# An antibody Fv against a Treponema glutaredoxin

The surface this Fv covers on the glutaredoxin family protein of Treponema putidum consists mostly of loops and helices. Acidic and basic side chains mingle there with a few nonpolar ones, including a tryptophan. All structures come from prediction, and every effect on binding is a computed judgment of the modelled interface, with nothing measured.

Target: MKFDMDKIRIEVYTMTTCPHCPPVKAYCEDLPCSKVFFDETDPQFEERAKKLGVEWVPVVFVFSDKGERLGKYSSVEELKEAGF

Starting Fv: VH: QVQLQQSDAELVKPGASVKISCKASGYSVTFLEIHWAKQKPEQGLEWIGYIDIDNGETKYNEKFKGKATLTADKSSSTAYMQLNSLTSEDSAVYFCKRWLSPHWGQGTTLTVSS VL: DIQMTQSPASLSVSVGETVTITCRASENADNNIAWYQQKQGKSPQLLVYAASILEDGVPSRFSGSGSGTQYSLKINSLQSEDFGSYYCQHFDEGVRTFGGGTRLEIK

In silico complex, binder last:
Amino acid sequence: MKFDMDKIRIEVYTMTTCPHCPPVKAYCEDLPCSKVFFDETDPQFEERAKKLGVEWVPVVFVFSDKGERLGKYSSVEELKEAGF
Amino acid sequence: QVQLQQSDAELVKPGASVKISCKASGYSVTFLEIHWAKQKPEQGLEWIGYIDIDNGETKYNEKFKGKATLTADKSSSTAYMQLNSLTSEDSAVYFCKRWLSPHWGQGTTLTVSS
Amino acid sequence: DIQMTQSPASLSVSVGETVTITCRASENADNNIAWYQQKQGKSPQLLVYAASILEDGVPSRFSGSGSGTQYSLKINSLQSEDFGSYYCQHFDEGVRTFGGGTRLEIK
């Protein structure tokens, strides 16, 4: 499935102590789509992460402009395979 | 790194109660949601429930409501599990685990013997 | 609540063989699947998370796969240190569900 980068928003969940997180965060920063980054210093992190079923980081969620979840990825490799 | 240290093994009589602890130490994090699991000898793992040490929020597996009571002490970063009305079916190793961490406590062996 | 059915319950295999352990979820698990190895008398050790991501320090002979309701852990070219018990685990909104486990024994 290809994504229209102008019609999606990604949410990137990381923790500052997570060694796998920096590569995913850096990769997502360069993507040409709307994006927001959450880590444990953000007061919204716990509530948002729990509602999304997050048990480990990093994880990237892809949403449509209507809020529909279109994808969930946990590595740069998975993001590339999905077309990012 | 957060480490989880559990209290020592317990030998108790049927009908008694026991309280086991899980102390978080090391690198300080804001999310100390501690999950508990039971493992009977030579058997699988069963989730008991969790407690958030910071705000006291709990959630229980229905099977363990009435059997287990989860409490916490925020100042010591310690979660507690009290097991009531003990029977031989409660003899098991009990593990704690923090949300968002791959590491488990070392386990606390409970033996209920008449 | 979601139920996890793990199979086989036990296996007797030789070093060098390839093993596949499966977990079936009663509903879509959304890749919220972890695999643990547990040696007798020890705590569970994470092998795979997010269905397919290998934890640091875990040998590359381990791999996870699957989606939806079907998930697998594969061990290529078994080593003597791989014998023990294996569990799948689902996690969603604070609820953890374990598969029944697989005991992997030397033939």

Binder residues are marked HC (heavy chain) or LC (light chain), and unmarked residues belong to the target. Numbering runs sequentially along each chain. Each variant is built on and compared with the parent, the best design so far.

## 1. LC N32D

In CDR-L1, LC N32 hydrogen-bonds to the target's K72. Swapping it for aspartate is computed to be neutral. A salt bridge to K72 forms, but the backbone of LC D30 loses its hydrogen bond to that residue, so gain and loss may cancel.

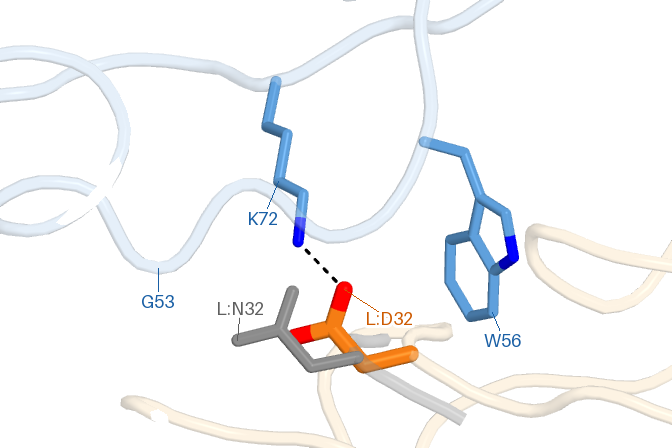
LC N32D near G53, W56 and K72, with the old side chain gray, the new one orange and target residues blue. Dashes in these pictures mark polar contacts in a single prediction; the text follows the consensus of the predictions, so the two can differ.

## 2. HC F31I/LC N31P

HC F31 in CDR-H1 rests against E40, F45 and E46, while LC N31 in CDR-L1 grazes W56 and K72. The pair of swaps is computed to be unfavorable. Isoleucine keeps the same partners, and proline has no lasting contact. Either the missing aromatic face or a stiffened light-chain loop could be responsible.

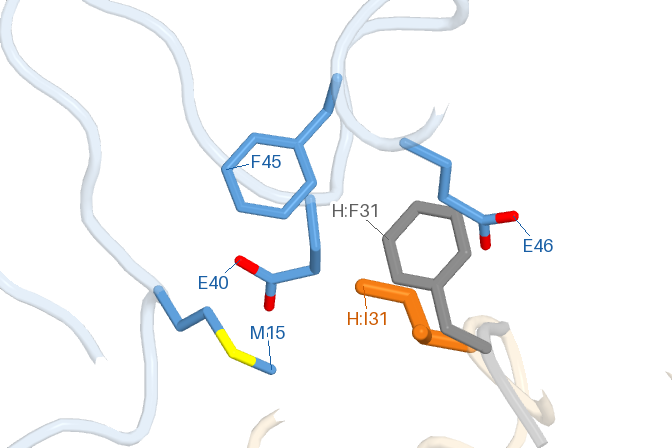
HC F31I with M15, E40, F45 and E46.

## 3. LC Q89L

LC Q89 in CDR-L3 donates a hydrogen bond to E55. With leucine here, predicted binding is essentially unchanged. The bond disappears, as does the salt bridge from HC K97 to E55, while LC F91 gains contact with W56. The glutamine appears dispensable.

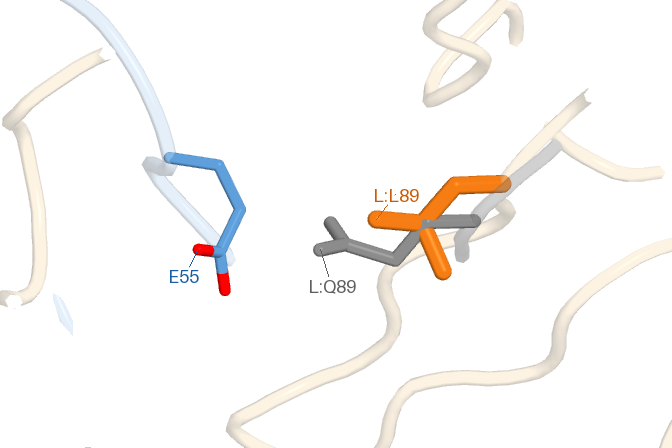
LC Q89L beside E55.

## 4. HC Y27N/LC Y49K

HC Y27 in CDR-H1 has no persistent target contact, and the framework residue LC Y49 lies against W56. Together the swaps are computed to make little difference. Asparagine also stays clear of the target. Lysine still meets W56, its long aliphatic stem perhaps standing in for the ring.

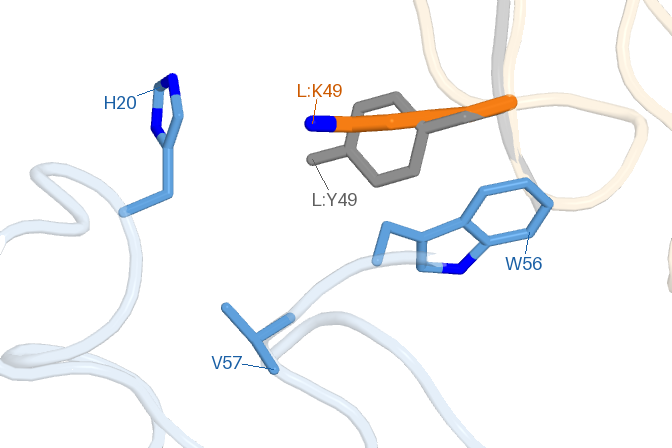
LC Y49K with H20, W56 and V57.

## 5. LC R96Y

LC R96 in CDR-L3 forms a salt bridge with E55. Tyrosine in its place is computed to be favorable, and this variant becomes the parent. The new residue both hydrogen-bonds to E55 and packs against it. With HC K97 already supplying a countercharge, a neutral donor that covers the glutamate may be worth more than another cation.

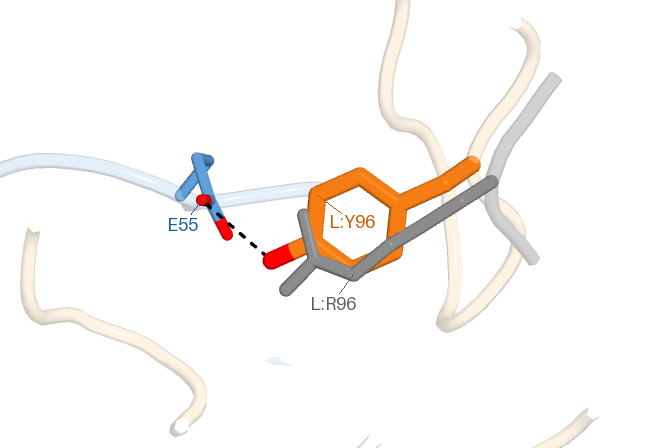
LC R96Y beside E55.

## 6. HC E33W/LC I53N

HC E33 in CDR-H1 pairs with K50 but sits near the like-charged E46. LC I53 in CDR-L2 leans on S74. The combination is computed to be favorable, and both swaps carry forward.

Tryptophan lies against K50, giving up the salt bridge but removing an acid from beside E46. Asparagine hydrogen-bonds to E78. Both changes make chemical sense near target carboxylates, though their contributions cannot be separated.

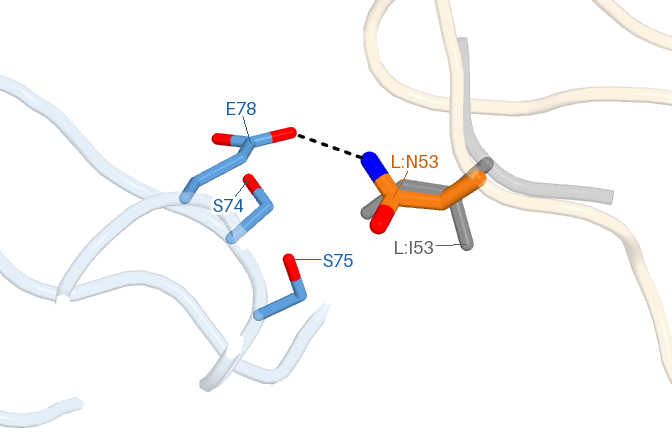
LC I53N with S74, S75 and E78.

## 7. HC D52E/LC N32D

In the parent, HC D52 in CDR-H2 bridges to K50 while lying close to E46, and LC N32 hydrogen-bonds to K72. The computed effect of swapping both is neutral. Glutamate preserves the same mix of attraction and repulsion, and the salt bridge from LC D32 to K72 again brings no evident gain.

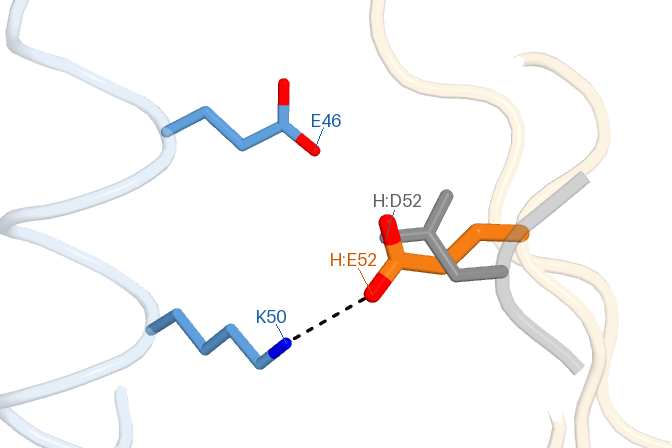
HC D52E with E46 and K50.

## 8. LC E55Q/LC F91S

LC E55 in CDR-L2 only brushes H20, and LC F91 in CDR-L3 packs against G53 and the target's E55. This variant is predicted to bind about as well as the parent. Glutamine remains marginal. Serine both touches and hydrogen-bonds to the target's E55, possibly compensating for the lost ring.

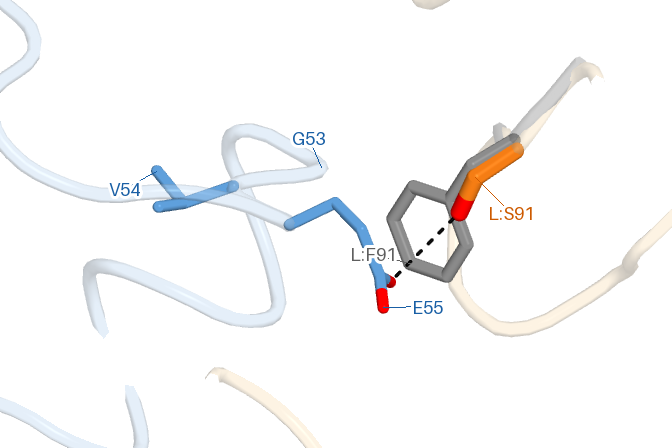
LC F91S with the target's G53, V54 and E55.

## 9. LC N32Y

Here tyrosine replaces LC N32, the hydrogen-bond partner of K72. The swap is computed to be strongly unfavorable. Yet tyrosine hydrogen-bonds to R69, K72 and the backbone of L52, and packs against K72, so the contacts do not explain the result. Since the similarly sized aspartate is tolerated, the ring may be too bulky to fit without strain.

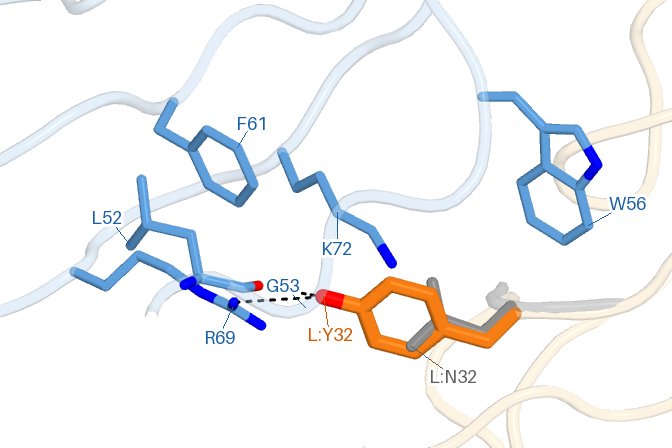
LC N32Y among L52, G53, W56, R69 and K72.

## 10. HC K97R/LC E55T

HC K97 in CDR-H3 forms a salt bridge with the target's E55, while LC E55 is at the fringe of H20. Computationally, the two swaps together are unfavorable. Arginine keeps the bridge, threonine loses touch with the target, and LC Y49 no longer packs against H20. A larger cation may fit less well, but neither swap is tested alone.

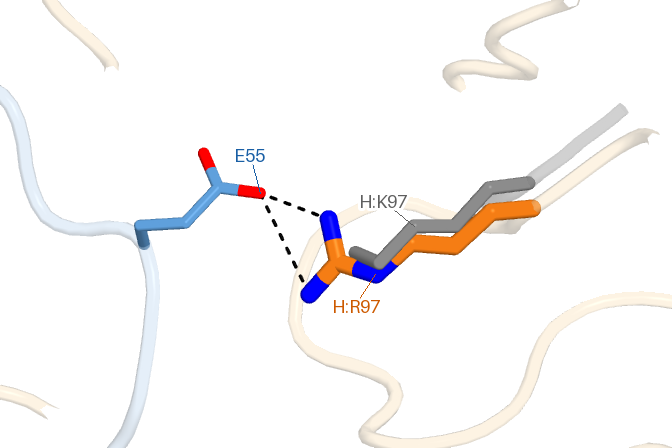
HC K97R beside the target's E55.

## 11. LC G94L

LC G94 in CDR-L3 makes no stable contact with the target. Adding a leucine side chain is computed to be neutral. Leucine reaches K50 and HC W33 gains a hydrogen bond to E46, but HC D52 loses its salt bridge to K50. The exchange seems roughly even.

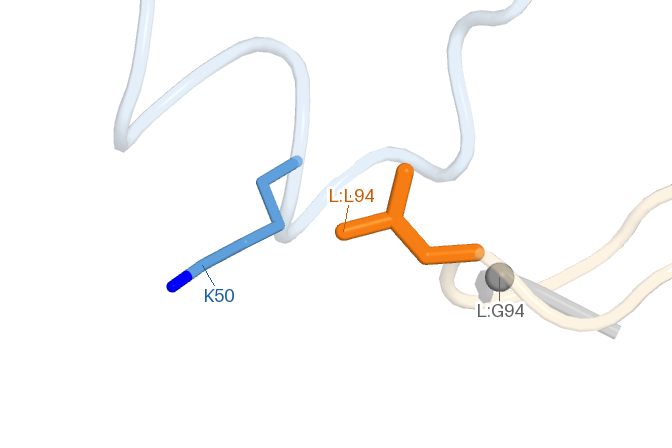
LC G94L beside K50.

## 12. HC D52P/LC N31H

HC D52 lies close to E46 and pairs with K50, while LC N31 skims W56. The computed effect of this pair is unfavorable. Proline removes both the repulsion and the salt bridge, and histidine stays peripheral. Proline may distort CDR-H2, although this variant shares a change at LC N31 with variant 2.

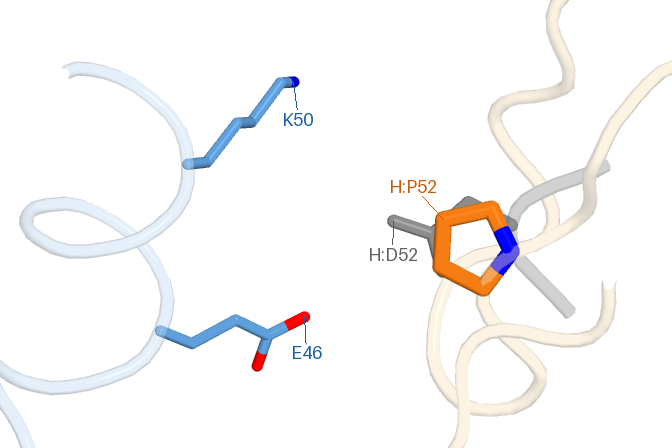
HC D52P with E46 and K50.

## 13. LC D30W/LC N53E

LC D30 in CDR-L1 forms salt bridges with R69 and K72, and LC N53 hydrogen-bonds to E78. Replacing both is computed to be highly unfavorable. Tryptophan packs against R69 and retains a backbone hydrogen bond to K72, but forfeits the salt bridges. Glutamate contacts S74 and S75 while bringing negative charge close to E78. Either electrostatic change could be costly.

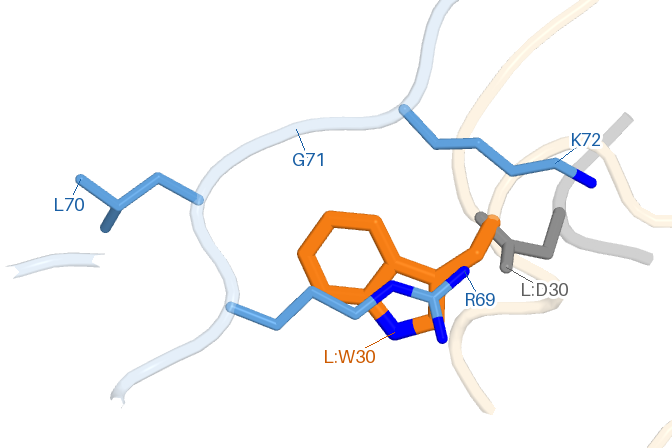
LC D30W with R69, L70, G71 and K72.

## 14. LC N53D

This swap turns the amide of LC N53, which bonds to E78, into a carboxylate of almost the same shape. It is computed to be strongly unfavorable. Aspartate hydrogen-bonds to S74 instead and places its charge near E78. Repulsion, with loss of the donor, is the likely cause and would fit the preceding glutamate variant too.

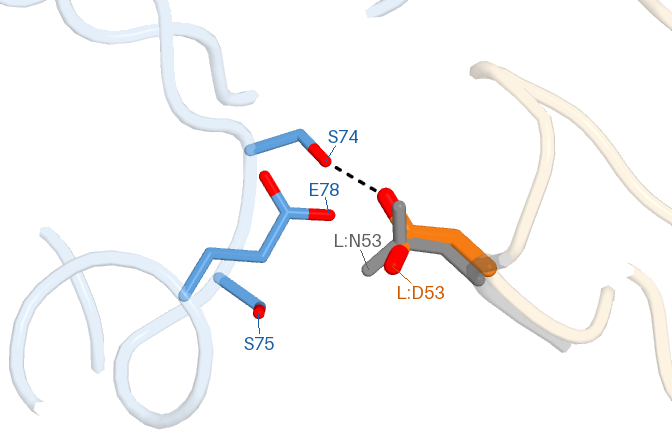
LC N53D with S74, S75 and E78.

## 15. LC F91S/LC G94L

Two CDR-L3 swaps come together here: LC F91 rests on G53 and E55, while LC G94 has no regular partner. The pairing is computed to be favorable and becomes the new parent.

Serine hydrogen-bonds to E55 and packs against it, and leucine lies on K50. HC W33 again bonds to E46 as HC D52 releases K50. Each swap has appeared in a neutral variant, so the gain may depend on combining them, perhaps because a smaller side chain lets the loop settle around the added leucine.

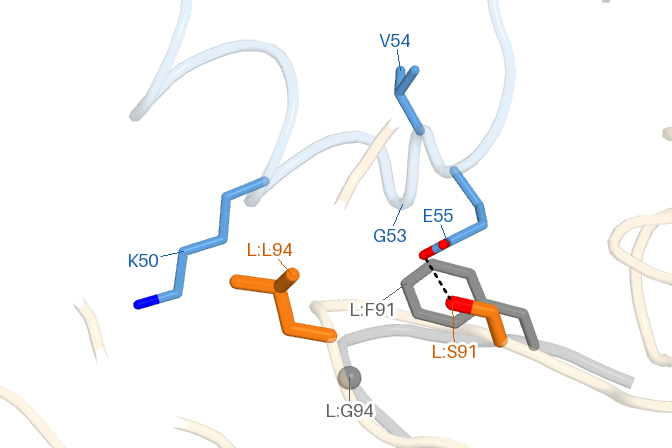
LC F91S/LC G94L with K50, G53, V54 and E55.

## 16. LC S91Q

LC S91 touches E55 and hydrogen-bonds to it. Lengthening it to glutamine leaves predicted binding about level. Glutamine bonds to the backbone of G53 instead and packs against E55 and W56, suggesting that this site accepts more than one polar arrangement.

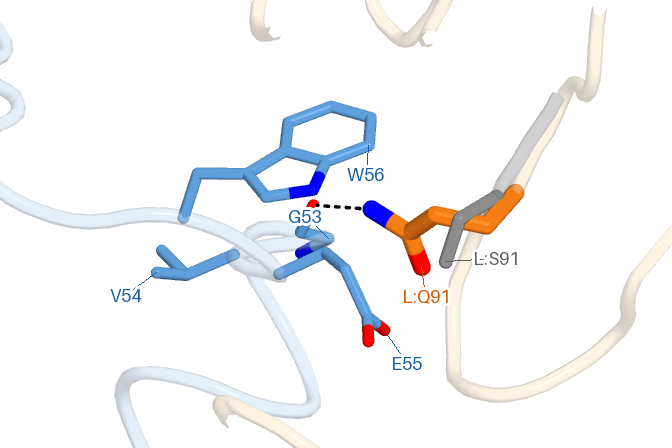
LC S91Q with G53, V54, E55 and W56.

## 17. HC D52E/LC D92N

HC D52 now lies near E46 without a bridge to K50, and LC D92 in CDR-L3 makes only glancing contact with G53. The swaps are computed to be neutral overall. Glutamate keeps the like charge near E46 and asparagine stays at the margin, so little changes chemically at the interface.

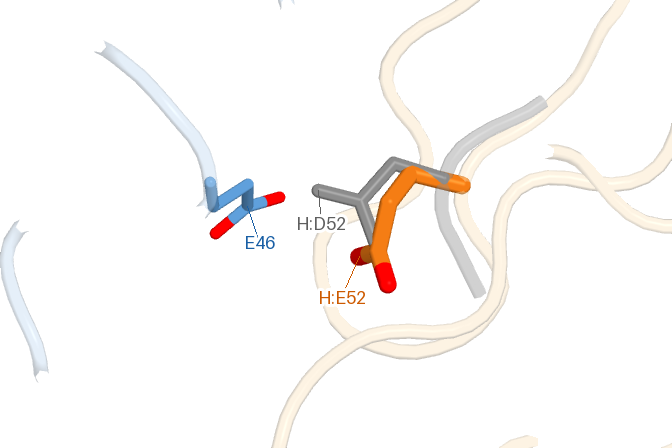
HC D52E beside E46.

## 18. LC D30K/LC L54M

LC D30 pairs with both R69 and K72, whereas LC L54 in CDR-L2 scarcely meets H20. This variant is computed to be very unfavorable. Lysine loses the salt bridges and hardly reaches K72, methionine remains peripheral, and LC L94 loses contact with K50. Charge reversal beside a basic patch is the more plausible cause, though it is not tested alone.

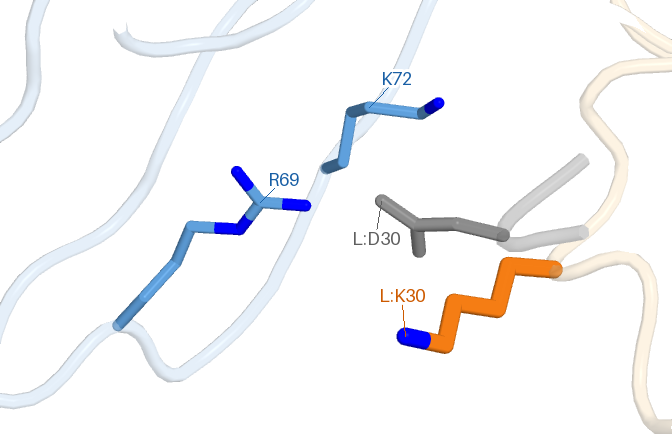
LC D30K with R69 and K72.

## The resulting design

Variant 15 is the best overall, carrying HC E33W and LC I53N/F91S/G94L/R96Y. Its interface is modelled with confidence, and its predicted binding is far better than that of the starting Fv.

Final Fv: VH: QVQLQQSDAELVKPGASVKISCKASGYSVTFLWIHWAKQKPEQGLEWIGYIDIDNGETKYNEKFKGKATLTADKSSSTAYMQLNSLTSEDSAVYFCKRWLSPHWGQGTTLTVSS VL: DIQMTQSPASLSVSVGETVTITCRASENADNNIAWYQQKQGKSPQLLVYAASNLEDGVPSRFSGSGSGTQYSLKINSLQSEDFGSYYCQHSDELVYTFGGGTRLEIK

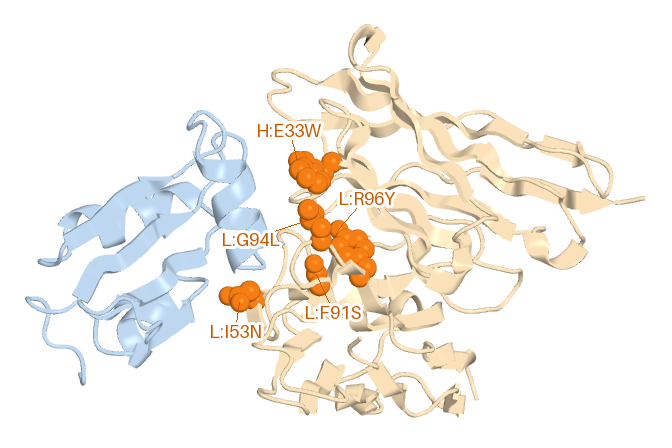
The whole final complex, with the target pale blue, the binder pale orange and side chains that differ from the start as orange spheres.

## What this target wants

At the target's E55, the predictions favor a countercharge, HC K97, accompanied by neutral hydrogen-bond donors that also pack, such as LC Y96 and LC S91. Around it, large nonpolar side chains carry the packing: HC F31 on E40, F45 and E46, HC W99 on E46, A49, K50 and E55, and HC L100 on M15, F45, V54 and E55. The last two are never varied, so their role rests on the structures alone. LC Y49 covers H20 and W56.

In the preferred design, K50 is flanked by HC W33 and LC L94 and paired with HC E57. At R69 and K72, the predictions favor an acid at LC position 30 and a compact polar residue at LC position 32. Near E78, they favor a neutral donor such as LC N53.

The clearest things to avoid are an acid at LC position 53 and a bulky ring like tyrosine at LC position 32. Paired swaps also argue against giving up LC D30 and, less firmly, against prolines at LC position 31 or HC position 52. Added salt bridges and hydrogen bonds do not by themselves improve predicted binding, which appears to depend on whether a side chain suits both the space and the neighboring charges.